A nanobody against competence protein ComG

The starting design is a nanobody that sits across a face of beta strands on competence protein ComG from Bacillaceae, touching it with all three CDR loops. Every structure and binding effect described here is computed, and none has been measured experimentally.

Target sequence: MMSVLFSAFLLHQIENYRLEKLFYHESDQQLELEVMMKYTWDTIHEELKEEKHVLTADIVFPTGNALVTTRDLGPEVEIIIVCSTQKGREYKATILYDKENYKVRAWYETI

Starting nanobody: EVQLVESGGGVVQPGGSLRLSCVASRITFSLLFMAWYRQTPGNQRDWLATITLSGNTNYADSVKGRFTVSRDNAKNTVYLQMNSLRPEDTALYYCRDAVYDYWGQGTLVTVSS

Predicted starting complex, target first:
Amino acid sequence: MMSVLFSAFLLHQIENYRLEKLFYHESDQQLELEVMMKYTWDTIHEELKEEKHVLTADIVFPTGNALVTTRDLGPEVEIIIVCSTQKGREYKATILYDKENYKVRAWYETI
Amino acid sequence: EVQLVESGGGVVQPGGSLRLSCVASRITFSLLFMAWYRQTPGNQRDWLATITLSGNTNYADSVKGRFTVSRDNAKNTVYLQMNSLRPEDTALYYCRDAVYDYWGQGTLVTVSS
Repeated sequence: MMSVLFSAFLLHQIENYRLEKLFYHESDQQLELEVMMKYTWDTIHEELKEEKHVLTADIVFPTGNALVTTRDLGPEVEIIIVCSTQKGREYKATILYDKENYKVRAWYETI
Repeated sequence: EVQLVESGGGVVQPGGSLRLSCVASRITFSLLFMAWYRQTPGNQRDWLATITLSGNTNYADSVKGRFTVSRDNAKNTVYLQMNSLRPEDTALYYCRDAVYDYWGQGTLVTVSS
């Protein structure tokens, strides 16, 4: 009786630990992606405000990579940012930027 | 529109090797951010490997050390070298362009004695 109850309690504690570890692992990757996206966009946005030509670039982070590519649409530029973690999780944003009014016209995300 | 075509699949014995190729059909297409996936019937596609424009690579734990992704930009081609193949590697293998979300049709790899 005592050993059965102790074993059930122990198994319950182990499973709670596993669930908490899985939650933090997934949350860490999402946070890493959001940080990479924010840094990448802030960098590109400063270049756009300074009217610099934004080139296709591959930015390396300790947590993964971000690819930036652009396509000139005339009065707008399309900017695609794809961030990925070292475990293959991705976060993609497509931004339509109005060059004449210096503002974001649209922001679409795929997580 | 870009088309991705995988090739190099086939039947191989356990412990064997295959090299898969993924070729873009248009010569102006750049392979900016490419990934390999595989799929068994009734399951979602599993991510295997990624290669970036600058050549940085990442691998799923299940294939690390056995599979190697590489690229040849002059040929608009990405490769997946698969060594030490196991029966559980039997699947339909796809390449993907993560920037524009294009997929190939897939190439079948069967690992069987």

Numbering runs sequentially along each chain, not by an antibody scheme. The nanobody's Leu32 and Phe33 in CDR1, with Val99 and Tyr100 in CDR3, cover a hydrophobic patch built around the target's Leu67, Ile80 and Val82. Polar contacts flank it: CDR2 hydrogen bonds to target Asp58, and Arg96 in CDR3 pairs with target Glu90. Framework Trp47 rests against the target's Lys87 and Gly88.

The first candidate is S30I+S54G. Ser30 in CDR1 has no lasting target contact, while Ser54 in CDR2 hydrogen bonds to target Asp58 through both backbone and side chain. Predicted binding is improved, and this becomes the parent. Ile30 stays off the target and Gly54 only grazes Asp58, but binder Asn56 now bonds to that aspartate. Binder Asp61 also gains a salt bridge to target Lys87, while binder Thr52 loses its packing against target Asn65. Glycine may let the loop settle differently, though neither edit can be credited alone.

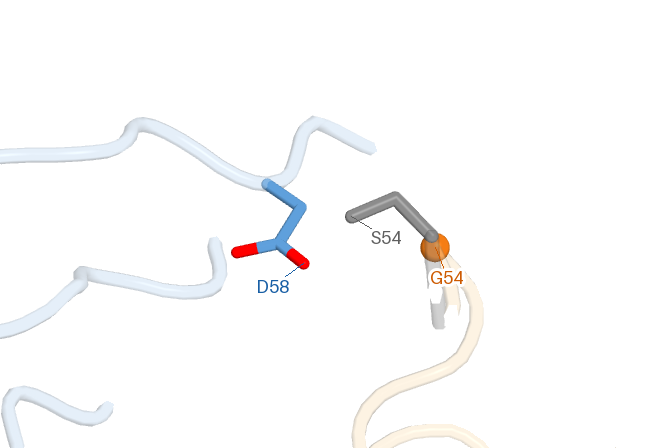
S54G beside target Asp58, with the old side chain in gray, the new residue in orange and the target in blue. Throughout, dashed lines are the polar contacts of just the one model drawn; the text counts only contacts that most of the models share.

F33L changes the CDR1 ring that lies on target Leu67, Val82 and Ser84. Predicted affinity decreases. Leucine keeps only the Val82 contact, probably because it is too small to span the patch.

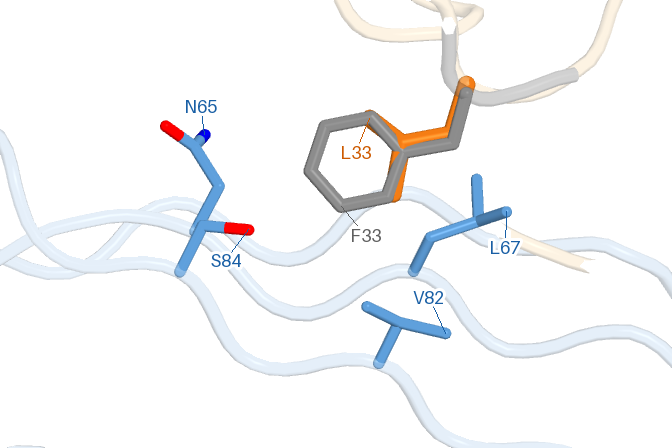
F33L with target Asn65, Leu67, Val82 and Ser84.

N58G removes a CDR2 side chain that rests against target Gln86. Predicted binding is greatly reduced, and the nanobody can no longer be placed reliably. Lost packing and a looser backbone could both contribute.

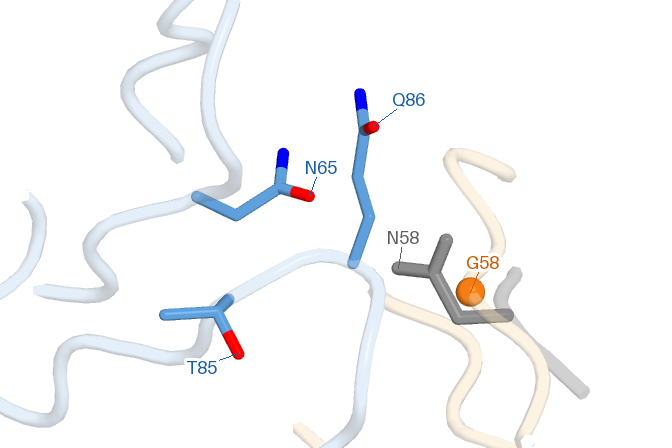
N58G with target Asn65, Thr85 and Gln86.

G54A+Y59W alters CDR2 residues that only brush the target, Gly54 at Asp58 and Tyr59 at Gln86. The predicted effect is strongly negative, with no dependable binding geometry. The methyl might strain the turn, or the indole might be too bulky, but the paired edits leave the cause open.

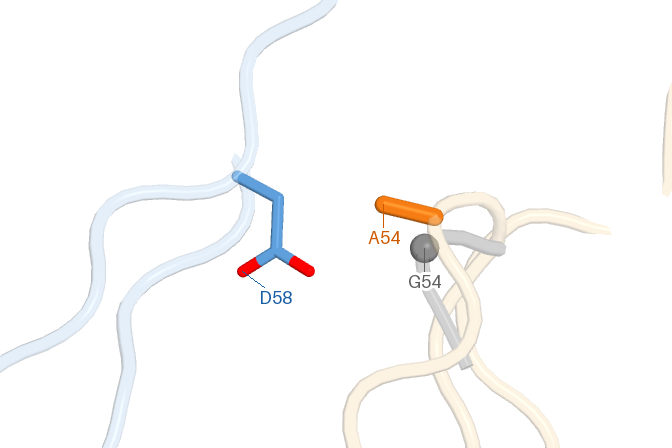
G54A beside target Asp58.

In CDR3, Y100S replaces a ring that leans on target Ile80. Predicted affinity falls steeply. No convincing complex emerges, which suggests that a small polar side chain cannot replace the ring's cover over the hydrophobic patch.

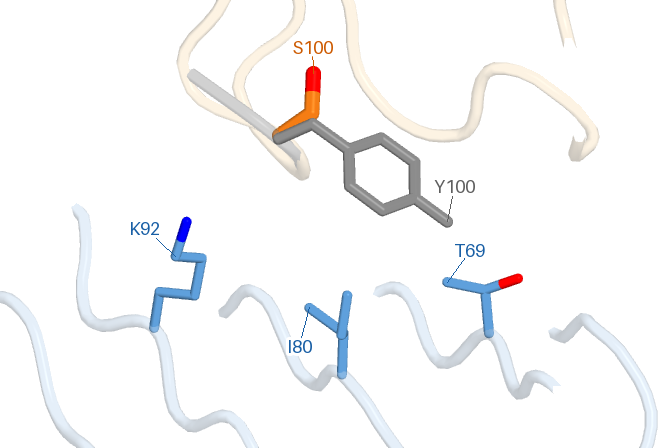
Y100S laid onto the parent's pose, with target Thr69, Ile80 and Lys92.

Next door, V99S changes a residue that also touches target Ile80 and whose backbone bonds to target Lys92. There is a large decrease in predicted affinity, and the placement becomes uncertain. Serine could still offer the backbone bond, so the loss of nonpolar surface is the likelier cause.

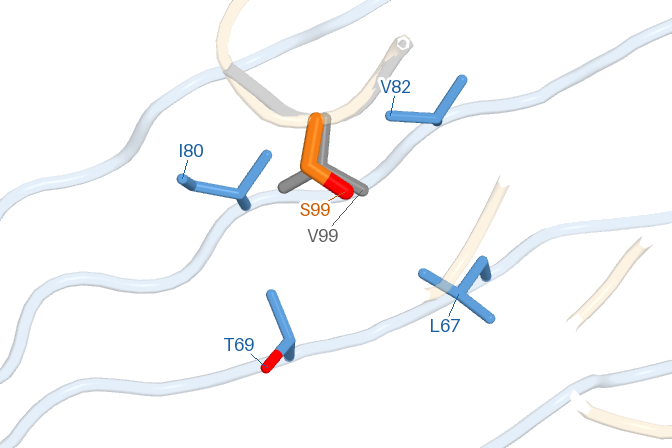
V99S superposed on the parent's pose, with target Leu67, Thr69, Ile80 and Val82.

N56Y puts a ring where the CDR2 asparagine hydrogen bonds to target Asp58. Predicted binding is sharply reduced, leaving no trustworthy pose. Tyrosine is probably too long to reproduce the short amide's bond.

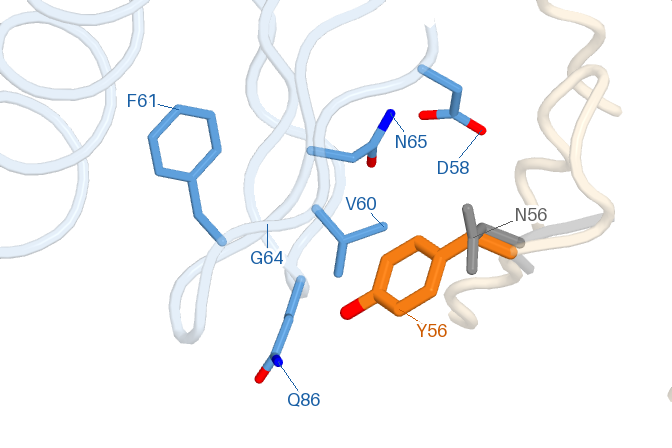
N56Y among target residues including Asp58, Val60 and Asn65.

L53I swaps isomers at a CDR2 position in glancing contact with target Thr56. Predicted affinity rises, and the edit joins S30I+S54G in the parent. Ile53 lightly touches both Thr56 and Leu67 of the target, while the bridge from binder Asp61 to target Lys87 disappears. Beta branching may steady the loop, but such faint contacts do not really explain the gain.

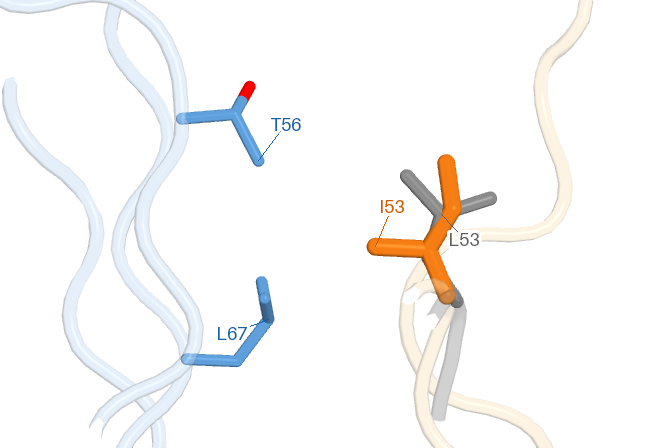
L53I with target Thr56 and Leu67.

R96D reverses the charge of the CDR3 residue that forms a salt bridge with target Glu90. Predicted affinity falls far below the parent's, and no reliable complex is found. Aspartate presumably trades an attraction for repulsion between carboxylates.

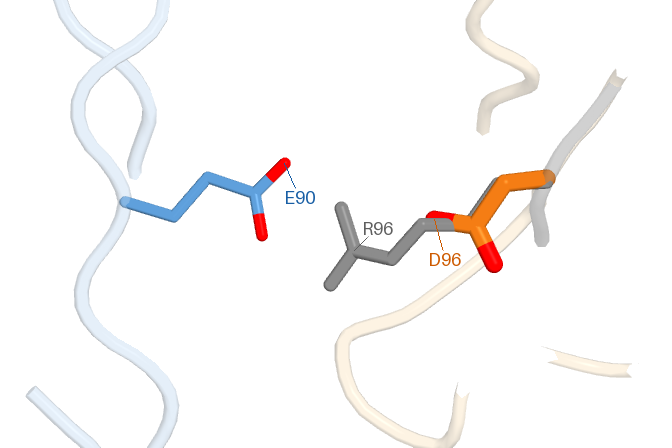
R96D laid onto the parent's pose, with target Glu90.

L32R introduces a charge where the CDR1 leucine lies against target Leu67 and Thr69. The predicted effect is negative and large. The nanobody's position is left unresolved, plausibly because a long, charged side chain is costly to bury on this largely nonpolar surface.

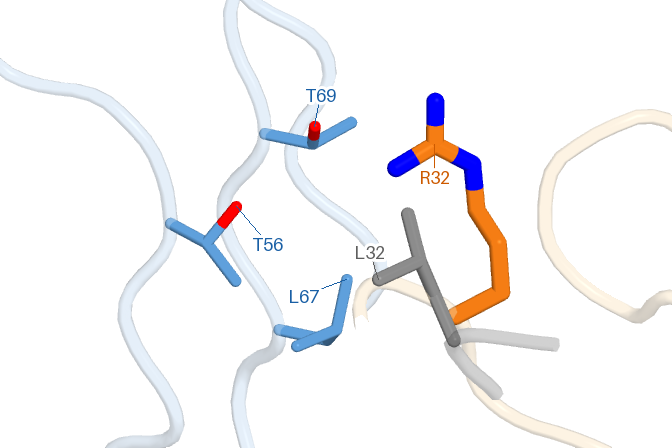
L32R superposed on the parent's pose, with target Thr56, Leu67 and Thr69.

F33H offers a different ring to target Leu67, Val82 and Ser84, the partners of the binder's phenylalanine. Predicted binding is much reduced, with no well-defined pose. Taken with the leucine result, this suggests that the position needs both breadth and hydrophobicity, and that a smaller, polar ring falls short.

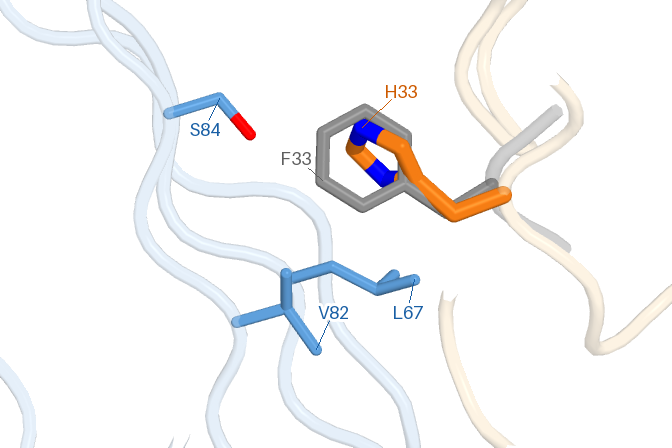
F33H with target Leu67, Val82 and Ser84.

G55S adds a side chain to a CDR2 glycine that skims target Asp58. Predicted binding is essentially unchanged, so the parent keeps glycine. Ser55 makes no persistent contact and probably faces solvent. The bridge from binder Asp61 to target Lys87 returns without evident benefit, so it seems to matter little.

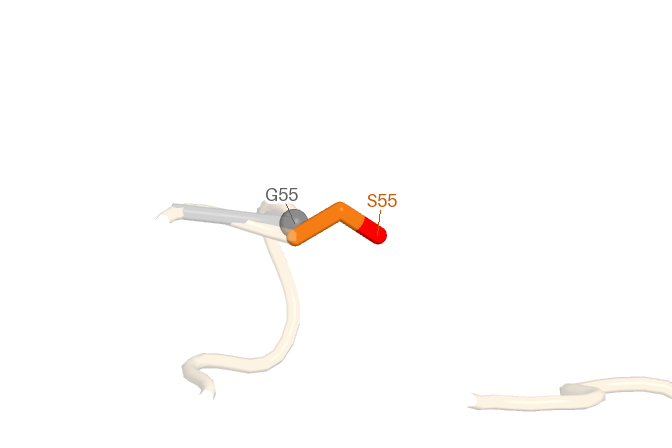
G55S, with no target residue near enough to be drawn.

L32H puts an imidazole in place of the leucine that contacts target Leu67 and Thr69. Predicted affinity decreases substantially. Yet histidine keeps both contacts and adds packing and a hydrogen bond to target Thr56, so the contacts alone do not account for the loss. As with arginine, the cost may lie in burying a polar group.

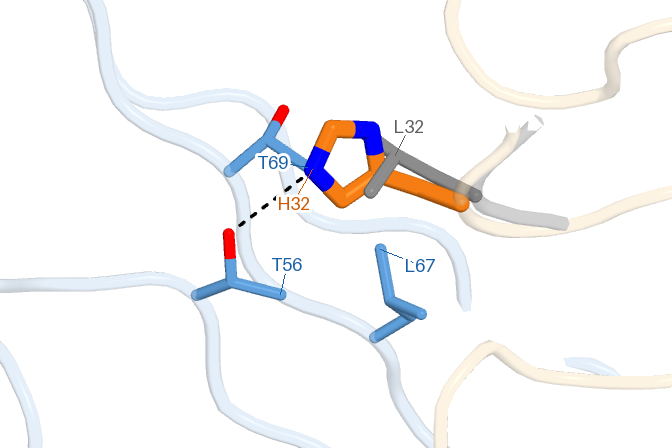
L32H with target Thr56, Leu67 and Thr69.

N56Q+N58Y enlarges both CDR2 asparagines. In the current parent, Asn56 bonds to target Asp58, while Asn58 bonds to target Asn65 and rests on target Gln86. Predicted binding is severely reduced, and the model gives no dependable arrangement. Both positions may need short side chains, although the edits' shares cannot be separated.

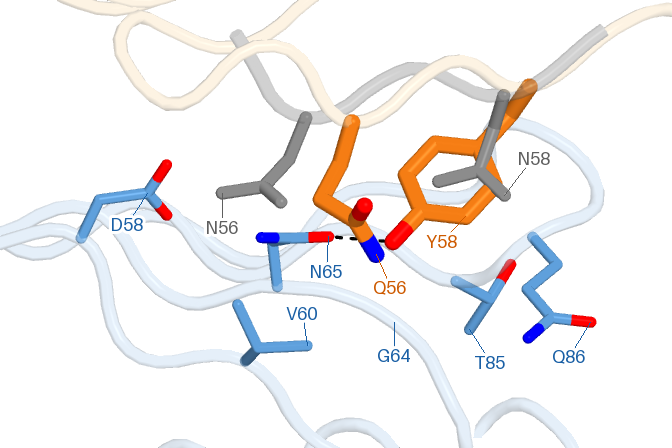
N56Q+N58Y among target residues including Asp58, Asn65 and Gln86.

A98M lengthens a CDR3 alanine that only just reaches target Val82, Glu90 and Lys92. The predicted effect is positive, and the edit is carried forward. Met98 packs against Val82 and Glu90, likely filling space at the edge of the hydrophobic patch. The gain comes even though binder Asp101 now lies near the like charge of target Glu90.

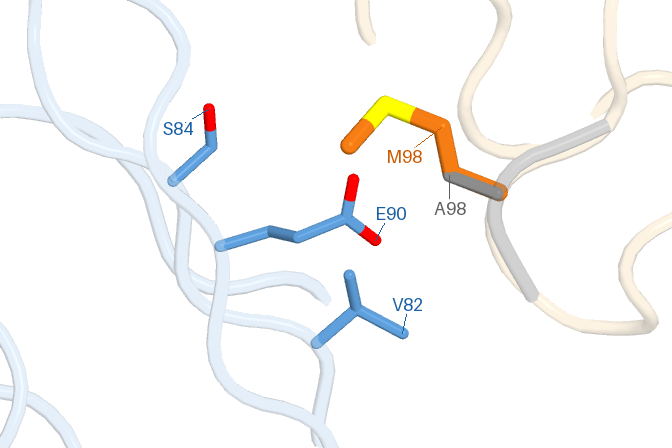
A98M with target Val82, Ser84 and Glu90.

N56V+T57K replaces the asparagine bonded to target Asp58 and its CDR2 neighbor, which has no stable target contact. Predicted affinity falls, and the parent stands. Val56 packs against target Asn65 instead of bonding to Asp58. Binder Thr52 and Asn58 lose their contacts with Asn65, and binder Leu32 comes away from target Leu67. A disturbed polar network is a plausible cause, though the lysine may also play a part.

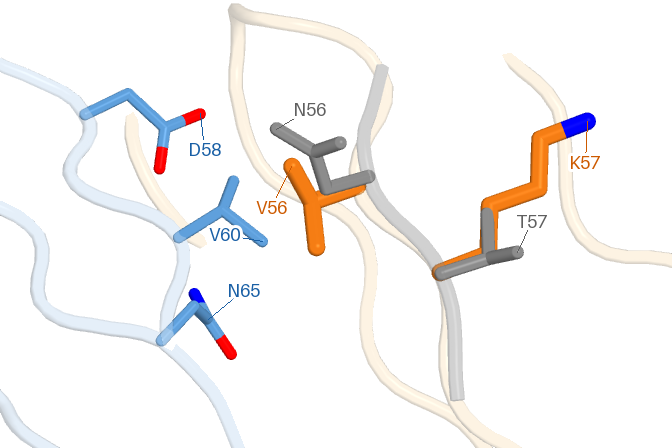
N56V+T57K with target Asp58, Val60 and Asn65.

The best design is therefore S30I+L53I+S54G+A98M, whose predicted binding is greatly improved over the start. In its confidently modeled interface, the backbone of binder Gly54 bonds to target Asp58, and binder Asp101 forms a salt bridge with target Lys92 that may offset its closeness to Glu90.

Final nanobody: EVQLVESGGGVVQPGGSLRLSCVASRITFILLFMAWYRQTPGNQRDWLATITIGGNTNYADSVKGRFTVSRDNAKNTVYLQMNSLRPEDTALYYCRDMVYDYWGQGTLVTVSS

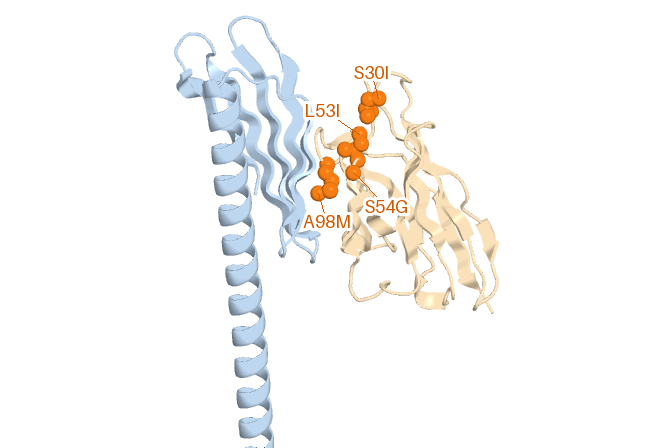
The final complex, with the target in pale blue, the nanobody in pale orange and the side chains that differ from the start as orange spheres.

Against this target, the predictions favor nonpolar cover over its Leu67, Ile80 and Val82. On the binder, that means leucine at 32, a broad hydrophobic ring at 33, valine at 99 and tyrosine at 100, with methionine at 98 extending the packing. Around that core, they favor Arg96 opposite target Glu90, and compact hydrogen-bonding side chains in CDR2, notably Asn56 and Asn58, facing the target's Asp58, Asn65 and Gln86. Isoleucine is preferred to leucine at binder position 53, whereas Ile30 and Gly54 are supported only as a pair, and Trp47 and Thr52 make contacts that no edit tests. The changes to avoid are polar or smaller residues over the hydrophobic patch, an acid at 96, and removal or enlargement of the CDR2 amides.